# Mutating a nanobody against a DUF1320 protein

The starting design was a 114-residue nanobody (VHH) modelled against a largely helical surface of its target, a DUF1320 domain-containing protein from Nitrospirota.

Target sequence: MYITATDICAVIKEAAVIELTDDENTGSANVDFVNSAITQSDGVIDSYLATRYKLPLSLVPDVIKSVAVTLTVYNLYQRSSLEIDEKIKRAYTDAVSLLKDISKGAASLGLEERTTTSADLAESNKTTTDRVFTLDKLKGW

Starting nanobody: QVQLVESGGGLVQAGGSLRLSCAASGSLFNVNSMGWYRQAPGKQRELVAAIPPDDEIIYADSVKGRFTLSRDNAKNTVYLQMNSLKPEDTAVYYCNVIAQGNYWGQGTQVTVSS

The two are predicted to dock like this:
């Protein structure tokens, strides 16, 4: 698990979480639907990371937490009847693109990989800073 | 409630082939990923192959060129064709579908004898 329901509430307003999950009009967010959306996001992230990294990760980078939040918010909108804002769609597309780059070795988390070659070490050593997906692209929503 | 039913496992000699099948019972919607993981005794579960969102099929390096993942969306079924099997492919193989939930099969044993 990369994030918790608390992490979602830190990123989007409680009123939005209620709107996205309160199918029965109880006045409260449905934690089960939030956790289900988180679980979907975890599975997607794991499927990409498992090509290069032992799971679970020894340390979860902030960029992966940002990806998890982004995917989870998208999943919450997709399960609801609400229209998905273009910013949310773009953030989702960018997050998936980063995961693809990580799975192909074009980007690195700076963690121990399953198998390291001289080419992989050179790729990993290019810079962790240059290869880390910045949170600013994800904040735009 | 969605359940995944796996089949096609068994015992095979090295160099042989098996085809695993995984069918979902119940309705799936918001399908994000379908694929296979495996776990050998005393080892962590590892990805074998998956169809992720909006992307080409991903294979573990250890199986590239030998295993082929495919799906039949009309039947909500995912297949893993395993060729040129090696003793190190011996494991319990688990189907995984990420949709409105994250679903796992019960596992099917694949044993490759030398």
């Amino acid at each position: 698990m990369y994030i918790t329901a608390t992490d979602i509430c830190a990123v989007i307003k409680e009123a939005a979480v209620i709107e996205l999950t309160d199918d029965e009009n109880t006045g409260s967010a449905n934690v089960d639907f939030v956790n289900s959306a988180i679980t979907q996001s975890d599975g997607v992230i794991d499927s990409y990371l498992a090509t290069r990294y032992k799971l679970p990760l020894s340390l979860v980078p902030d960029v992966i937490k940002s990806v998890a939040v982004t995917l989870t918010v998208y999943n919450l909108y997709q399960r609801s009847s609400l229209e998905i804002d273009e910013k949310i769609k773009r953030a989702y597309t960018d997050a998936v693109s980063l995961l693809k780059d990580i799975s192909k070795g074009a980007a690195s988390l700076g963690l121990e990989e399953r198998t390291t070659t001289s080419a992989d070490l050179a790729e990993s050593n290019k810079t962790t800073t240059d290869r880390v997906f910045t949170l600013d692209k994800l904040k735009g929503w | 409630q969605v359940q995944l039913v796996e089949s096609g496992g068994g015992l095979v000699q090295a160099g042989g082939s098996l085809r695993l099948s995984c069918a979902a019972s119940g309705s799936l919607f918001n399908v994000n990923s379908m694929g296979w993981y495996r776990q050998a005794p005393g080892k962590q579960r590892e990805l074998v192959a998956a169809i992720p969102p909006d992307d080409e099929i991903i294979y573990a390096d250890s199986v590239k060129g030998r295993f082929t993942l495919s799906r039949d969306n009309a039947k909500n079924t995912v297949y893993l064709q395993m060729n040129s099997l090696k003793p190190e492919d011996t494991a319990v193989y688990y189907c995984n579908v990420i949709a409105q939930g994250n679903y796992w099969g019960q596992g099917t044993q694949v044993t490759v004898s030398s």

Residues are numbered sequentially along each chain, without an antibody numbering scheme. All structures and binding changes here were computed rather than measured, with outcomes reflecting how a structure predictor scored each interface.

In CDR2, the nanobody's Pro52, Pro53 and Ile58 gathered around the target's Tyr48. In CDR3, Ile98 lay against the target's Gln40, Gly43 and Val44, and the Ala99 backbone hydrogen-bonded to Gln40. Asn30 in CDR1 touched the target's Gln78, and framework Leu47 met its Ala50.

Every mutation was made in the nanobody, and each mutant was compared with its parent, the best design up to that point.

## Ile98→Arg

With Ile98→Arg, the modelled interface deteriorated sharply. Isoleucine had covered the target's Gln40, Gly43 and Val44, whereas the mutant could not be placed with confidence. A glycine leaves a shallow, uncharged spot on a helix, which probably suits a compact hydrophobic group better than a long, charged one.

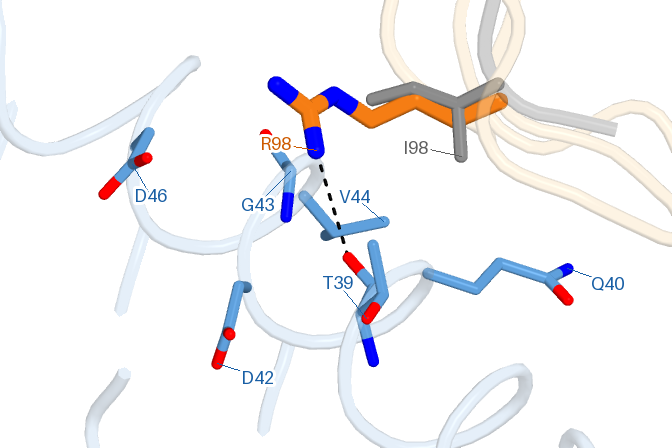
Ile98→Arg near the target's Gln40, Gly43 and Val44, with the old side chain gray, the new one orange and target residues blue. These views use one predicted model apiece and draw its polar contacts as dashes; a bond that most other predictions lack is treated as absent in the text.

## Ile58→Leu

Ile58→Leu was predicted to bind more tightly and became the parent. Both side chains rested on the target's Tyr48 and Thr51, so the contacts do not explain the gain. Leucine branches farther from the backbone and may simply have fitted that surface better.

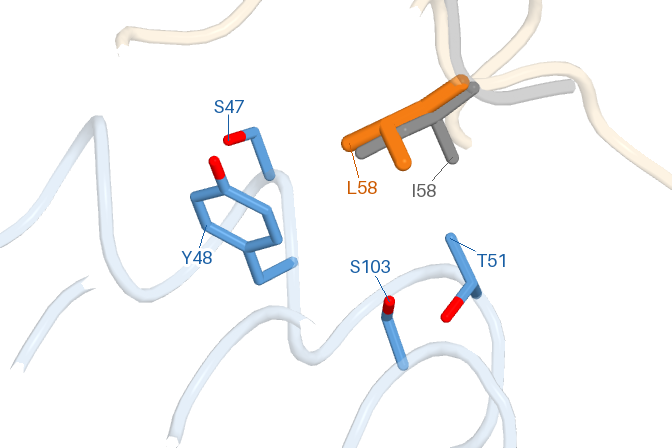
Ile58→Leu beside the target's Tyr48 and Thr51.

## Phe29→Ser + Pro52→Leu + Glu56→Asp

Together, Phe29→Ser + Pro52→Leu + Glu56→Asp improved the modelled interface, and all three were carried forward. Position 29 had no consistent target contact before or after. Leu52 kept proline's contact with the target's Tyr48 and added Ser47. Glu56 had formed salt bridges with the target's Lys100 and Lys104, while the shorter Asp56 only leaned on Lys100.

Elsewhere, the nanobody's Asn32 met the target's Val44, and its Tyr37 hydrogen-bonded to Ser47. A bond to the target's Tyr48 was gained by the Pro53 backbone and lost by Asp54. This mutant alone could not apportion the credit.

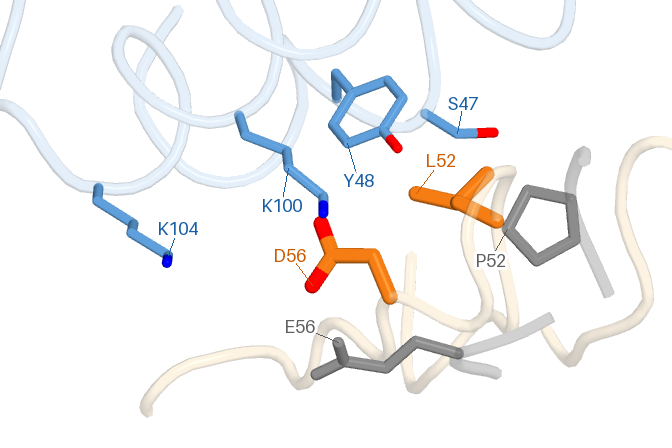
Glu56→Asp and Pro52→Leu with the target's Ser47, Tyr48, Lys100 and Lys104.

## Gln100→Asn

Gln100→Asn left predicted binding about the same and was not kept. The nanobody's Gln100 had made backbone hydrogen bonds to the target's Ser36 and Gln40, which asparagine only grazed. A new bond from the nanobody's Asn32 to Gln40 may have compensated.

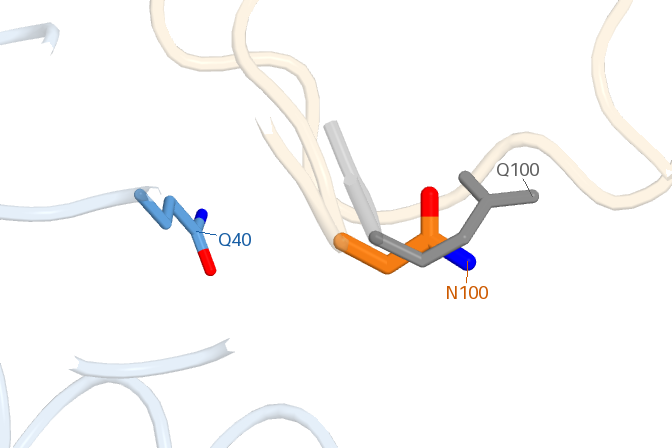
Gln100→Asn next to the target's Gln40.

## Leu52→Gly

Leu52→Gly was expected to reduce affinity greatly. Leucine had covered the target's Ser47 and Tyr48, but glycine scarcely reached Tyr48. The nanobody shifted, losing the Tyr37 and Pro53 hydrogen bonds, although its Asn32 found the target's Asn75. Removing the side chain probably left a gap and loosened the loop.

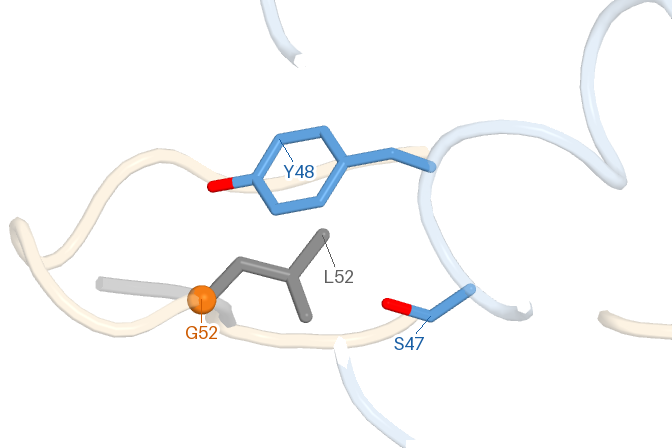
Leu52→Gly beside the target's Ser47 and Tyr48.

## Asn32→Gln + Leu52→Arg + Gln100→Arg

The combination Asn32→Gln + Leu52→Arg + Gln100→Arg was inferior by the score. Gln32 retained the contact with the target's Val44 and added hydrogen bonds to Gln40, Asn75 and Tyr92. Arg52 stayed on the target's Ser47 and Tyr48 while bonding to Ser103, and Arg100 traded the target's Ser36 and Gln40 for the backbone of Gln78 and Arg79.

However, the nanobody moved, and its Leu58 left the target's Tyr48. The new polar contacts may not have repaid the lost packing, though no single mutation can be blamed.

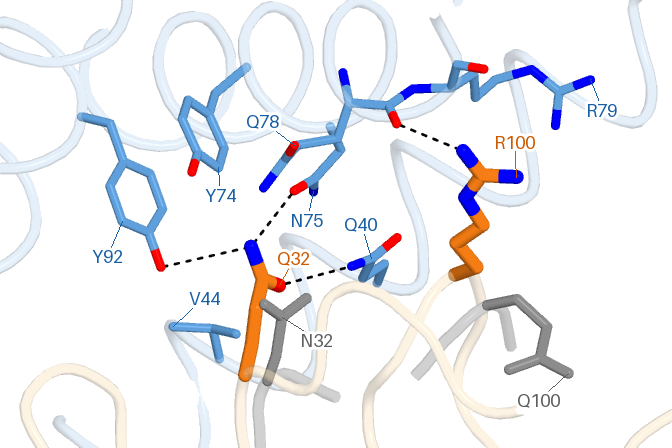
Asn32→Gln and Gln100→Arg among the target's Gln40, Asn75, Gln78, Arg79 and Tyr92.

## Asp56→Ser

Asp56→Ser made no appreciable difference to the score, so the parent stayed. Serine gave up aspartate's contact with the target's Lys100. In a shifted pose, the nanobody's Asp54 took over from Pro53 in hydrogen-bonding to the target's Tyr48. An acid at position 56 therefore seemed dispensable.

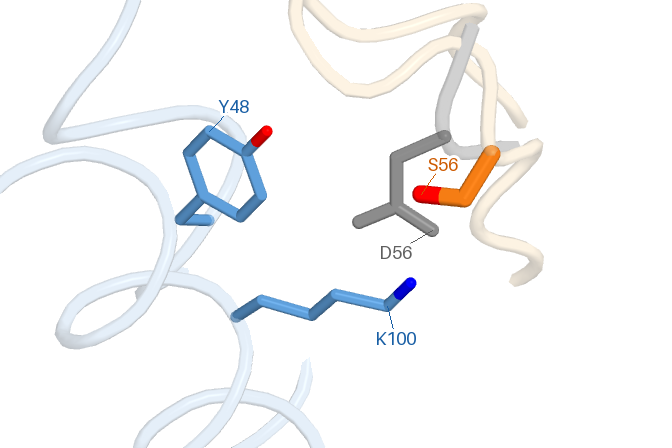
Asp56→Ser with the target's Tyr48 and Lys100.

## Asn32→Phe

Predicted binding was much weaker with Asn32→Phe. Asparagine had touched the target's Val44, whereas the ring lay against Gln40 and Asn75, and the nanobody's Pro53 lost its bond to Tyr48. A bulky group unable to hydrogen-bond was probably a poor partner for those two amides.

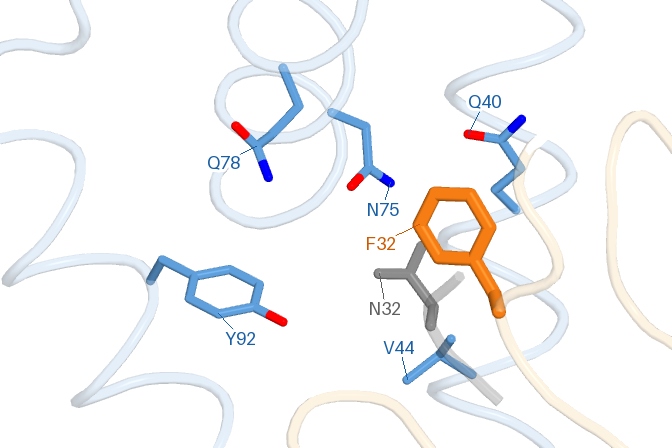
Asn32→Phe near the target's Gln40, Val44 and Asn75.

## Leu52→Ser + Pro53→Met + Gly101→Gln

Leu52→Ser + Pro53→Met + Gly101→Gln was far inferior by the score. No reliable binding arrangement emerged. In the parent, Leu52 and Pro53 together had covered the target's Val44, Ser47, Tyr48 and Val96, while Gly101 skimmed Ser36 and Gln40. Lost packing, a less rigid CDR2 and added bulk in CDR3 could each have contributed.

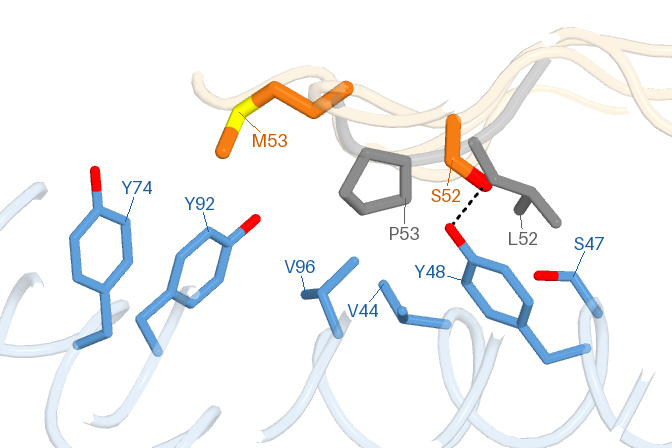
Pro53→Met and Leu52→Ser with the target's Val44, Ser47, Tyr48 and Val96.

## Leu58→Asp + Ala99→Gln + Asn102→Lys

The mutant carrying Leu58→Asp + Ala99→Gln + Asn102→Lys was predicted to bind more weakly. It adopted a different pose. Leu58 had lain against the target's Tyr48 and Ser103, but aspartate only brushed Thr51 and Ser103. Position 99 remained marginal, moving from the target's Gln40 to Gly43.

Lys102 formed a salt bridge with the target's Asp46 and touched Leu55, where asparagine had hardly reached Thr39 and Gly43. Losing hydrophobic cover on Tyr48 plausibly outweighed this gain, but the mutations were not tested separately.

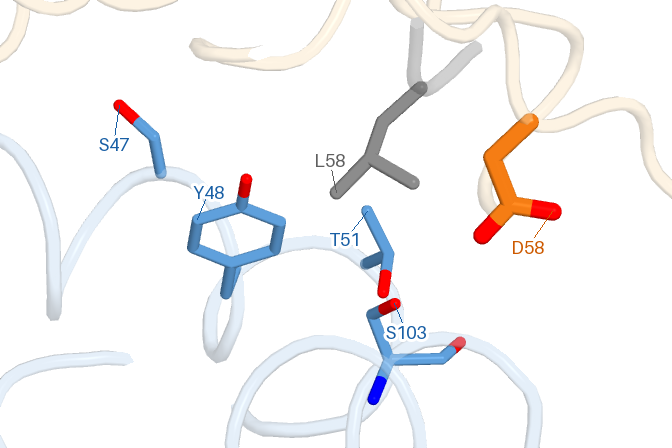
Leu58→Asp near the target's Tyr48, Thr51 and Ser103.

## Ser33→Gly

Ser33→Gly was expected to enhance affinity, and it became the new parent. Neither residue made lasting contact with the target, so the effect was probably indirect. The nanobody's Asn32 and the backbone of Asn30 now hydrogen-bonded to the target's Gln40, while the Pro53 backbone lost its bond to Tyr48 and the Gln100 backbone its bond to Ser36. Glycine's conformational freedom may have let CDR1 settle onto Gln40.

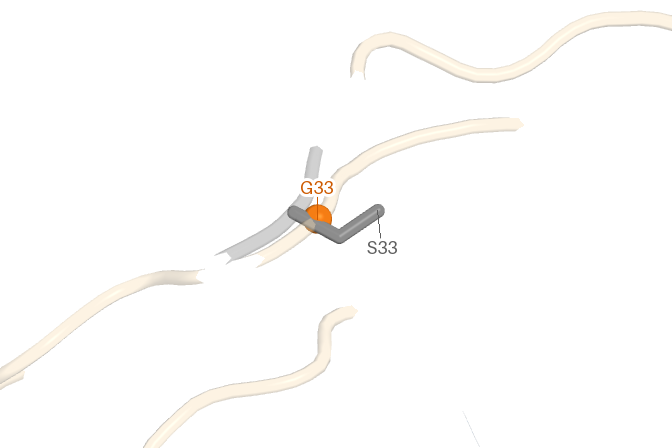
Ser33→Gly, with no target residue close enough to be drawn.

## Leu52→Val

Predicted affinity was essentially unchanged by Leu52→Val, and leucine was retained. Valine still touched the target's Tyr48 but no longer Ser47. The nanobody's Tyr37 also lost its bond to Ser47, and its Asp56 left Lys100. A smaller branched side chain apparently sufficed without those contacts.

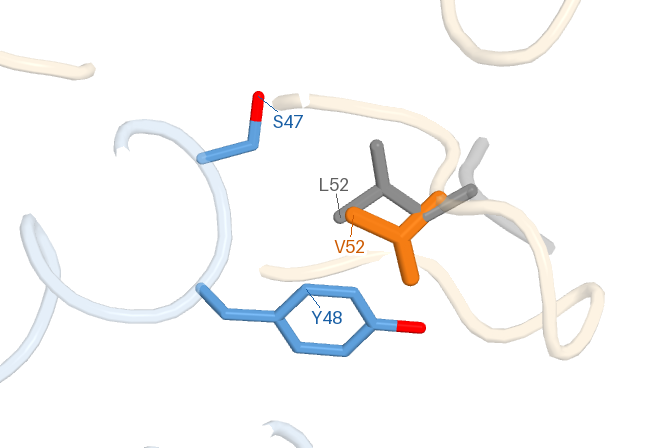
Leu52→Val beside the target's Ser47 and Tyr48.

## Asn32→Trp

The modelled interface deteriorated with Asn32→Trp. Tryptophan kept contact with the target's Gln40 and Val44, spread onto Leu71, Tyr74, Asn75 and Tyr92, and hydrogen-bonded to Gln78. It lacked asparagine's bond to Gln40, however, and the wider footprint seemingly did not make up for a poorer fit.

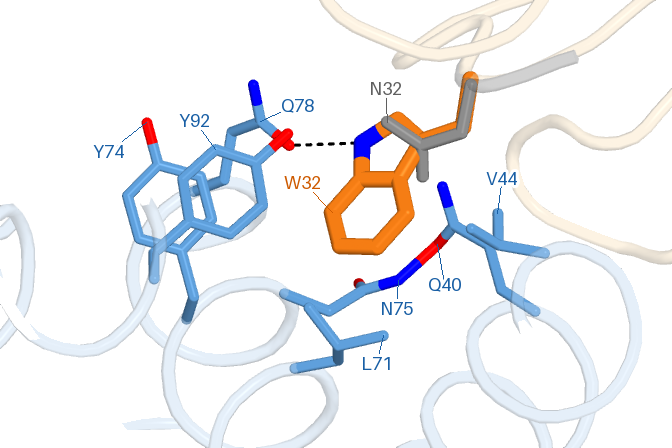
Asn32→Trp among the target's Gln40, Val44, Leu71, Tyr74, Asn75, Gln78 and Tyr92.

## Leu52→Pro

Leu52→Pro, which restored the starting residue, weakened predicted binding. Proline touched the target's Tyr48 but not Ser47, and the nanobody's Asn30 and Asn32 both lost their bonds to Gln40. In exchange, its Asp54 bonded to Tyr48 and its Glu46 formed a salt bridge with the target's Arg114.

Valine had also missed Ser47 without penalty, so proline's backbone constraint was the likelier problem. This suggests that Leu52 contributed to the earlier triple mutant's gain.

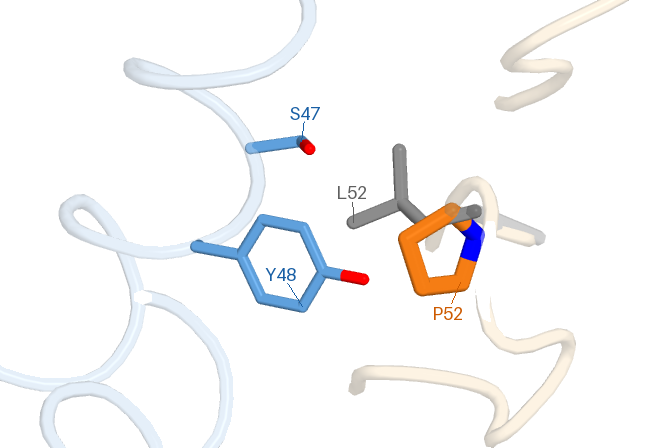
Leu52→Pro by the target's Ser47 and Tyr48, with the parent laid onto the new pose.

## Gly101→Glu

Gly101→Glu was predicted to bind far more weakly. Glycine had only skimmed the target's Ser36, Thr39 and Gln40, and glutamate engaged them no better. The nanobody's Asn102 gained a bond to the Thr39 backbone, but its Asn30 and Asn32 lost their hold on Gln40. The loop may need glycine's small size or flexibility here.

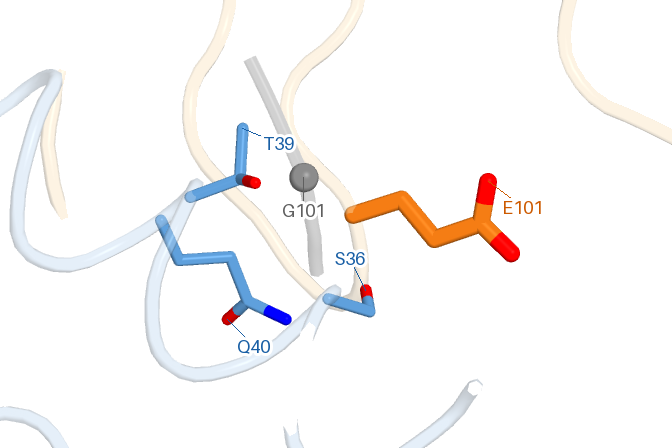
Gly101→Glu near the target's Ser36, Thr39 and Gln40.

## Asn32→Tyr

Asn32→Tyr was expected to reduce affinity substantially. Tyrosine lay against the target's Gln40 and Asn75 and hydrogen-bonded to the latter, but it left Val44. Positions 30 and 32 no longer bonded to Gln40, although the nanobody's Ala99 backbone now did. All three aromatics fared worse than asparagine, suggesting that bulk was unwelcome even with a polar group attached.

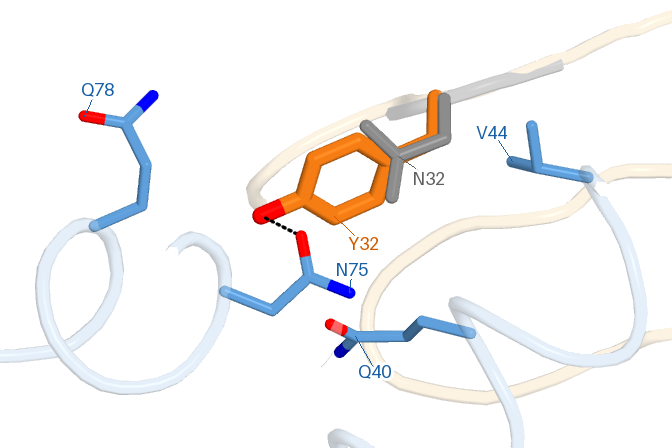
Asn32→Tyr by the target's Gln40, Val44 and Asn75, with the parent laid onto the new pose.

## Leu52→Tyr + Asp56→Asn + Ala99→Gly

With Leu52→Tyr + Asp56→Asn + Ala99→Gly, the modelled interface deteriorated severely. The mutant had no dependable pose. In the parent, Leu52 had met the target's Ser47 and Tyr48, Asp56 had touched Lys100, and Ala99 had grazed Gln40. Because position 56 had tolerated serine, crowding by Tyr52 or a looser CDR3 seemed likelier causes, though neither was isolated.

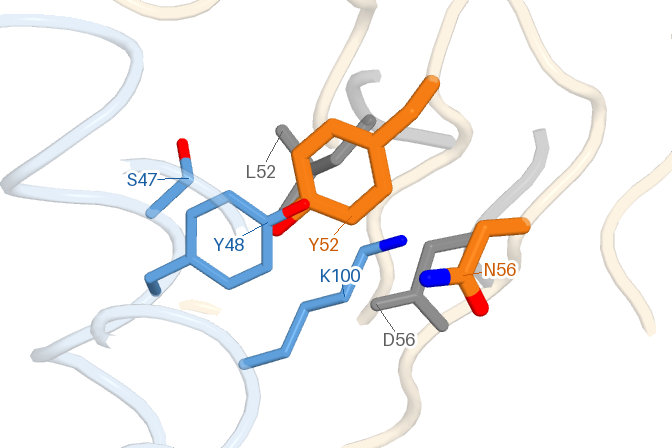
Leu52→Tyr and Asp56→Asn near the target's Ser47, Tyr48 and Lys100, with the mutant laid onto the parent's pose.

## The final design

The best design carried Phe29→Ser + Ser33→Gly + Pro52→Leu + Glu56→Asp + Ile58→Leu. It was far superior to the start by the score, and its interface was predicted with confidence.

Final nanobody: QVQLVESGGGLVQAGGSLRLSCAASGSLSNVNGMGWYRQAPGKQRELVAAILPDDDILYADSVKGRFTLSRDNAKNTVYLQMNSLKPEDTAVYYCNVIAQGNYWGQGTQVTVSS

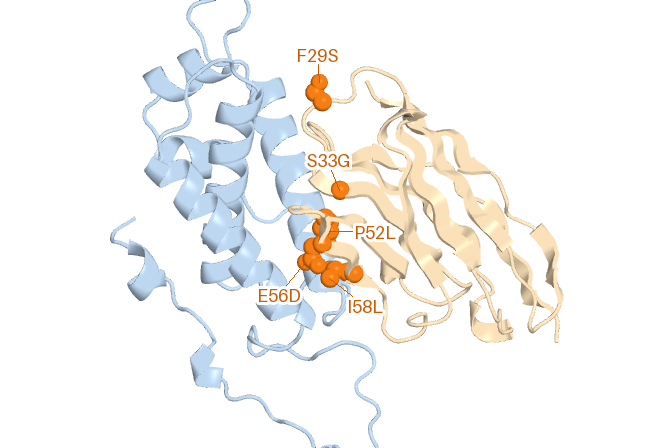
The final complex, with the target pale blue, the nanobody pale orange and side chains that differ from the start as orange spheres.

## What this target wants from a binder

The predictions favored compact hydrophobic side chains along the target's Gly43, Val44 and Tyr48. The nanobody supplied these through Ile98, Pro53, leucine or valine at position 52, and leucine at 58. Beside that patch, they favored hydrogen bonds to the target's Gln40 from Asn32 and the Asn30 backbone, with glycine at positions 33 and 101 probably helping the loops fit. The nanobody's positions 56 and 100 were more forgiving, tolerating serine and asparagine respectively.

The predictions argued against aromatics at position 32, glycine or proline at 52, arginine at 98 and glutamate at 101. Extra salt bridges and larger footprints did not rescue mutants that disturbed the packing on the target's Tyr48 or the bonds to its Gln40.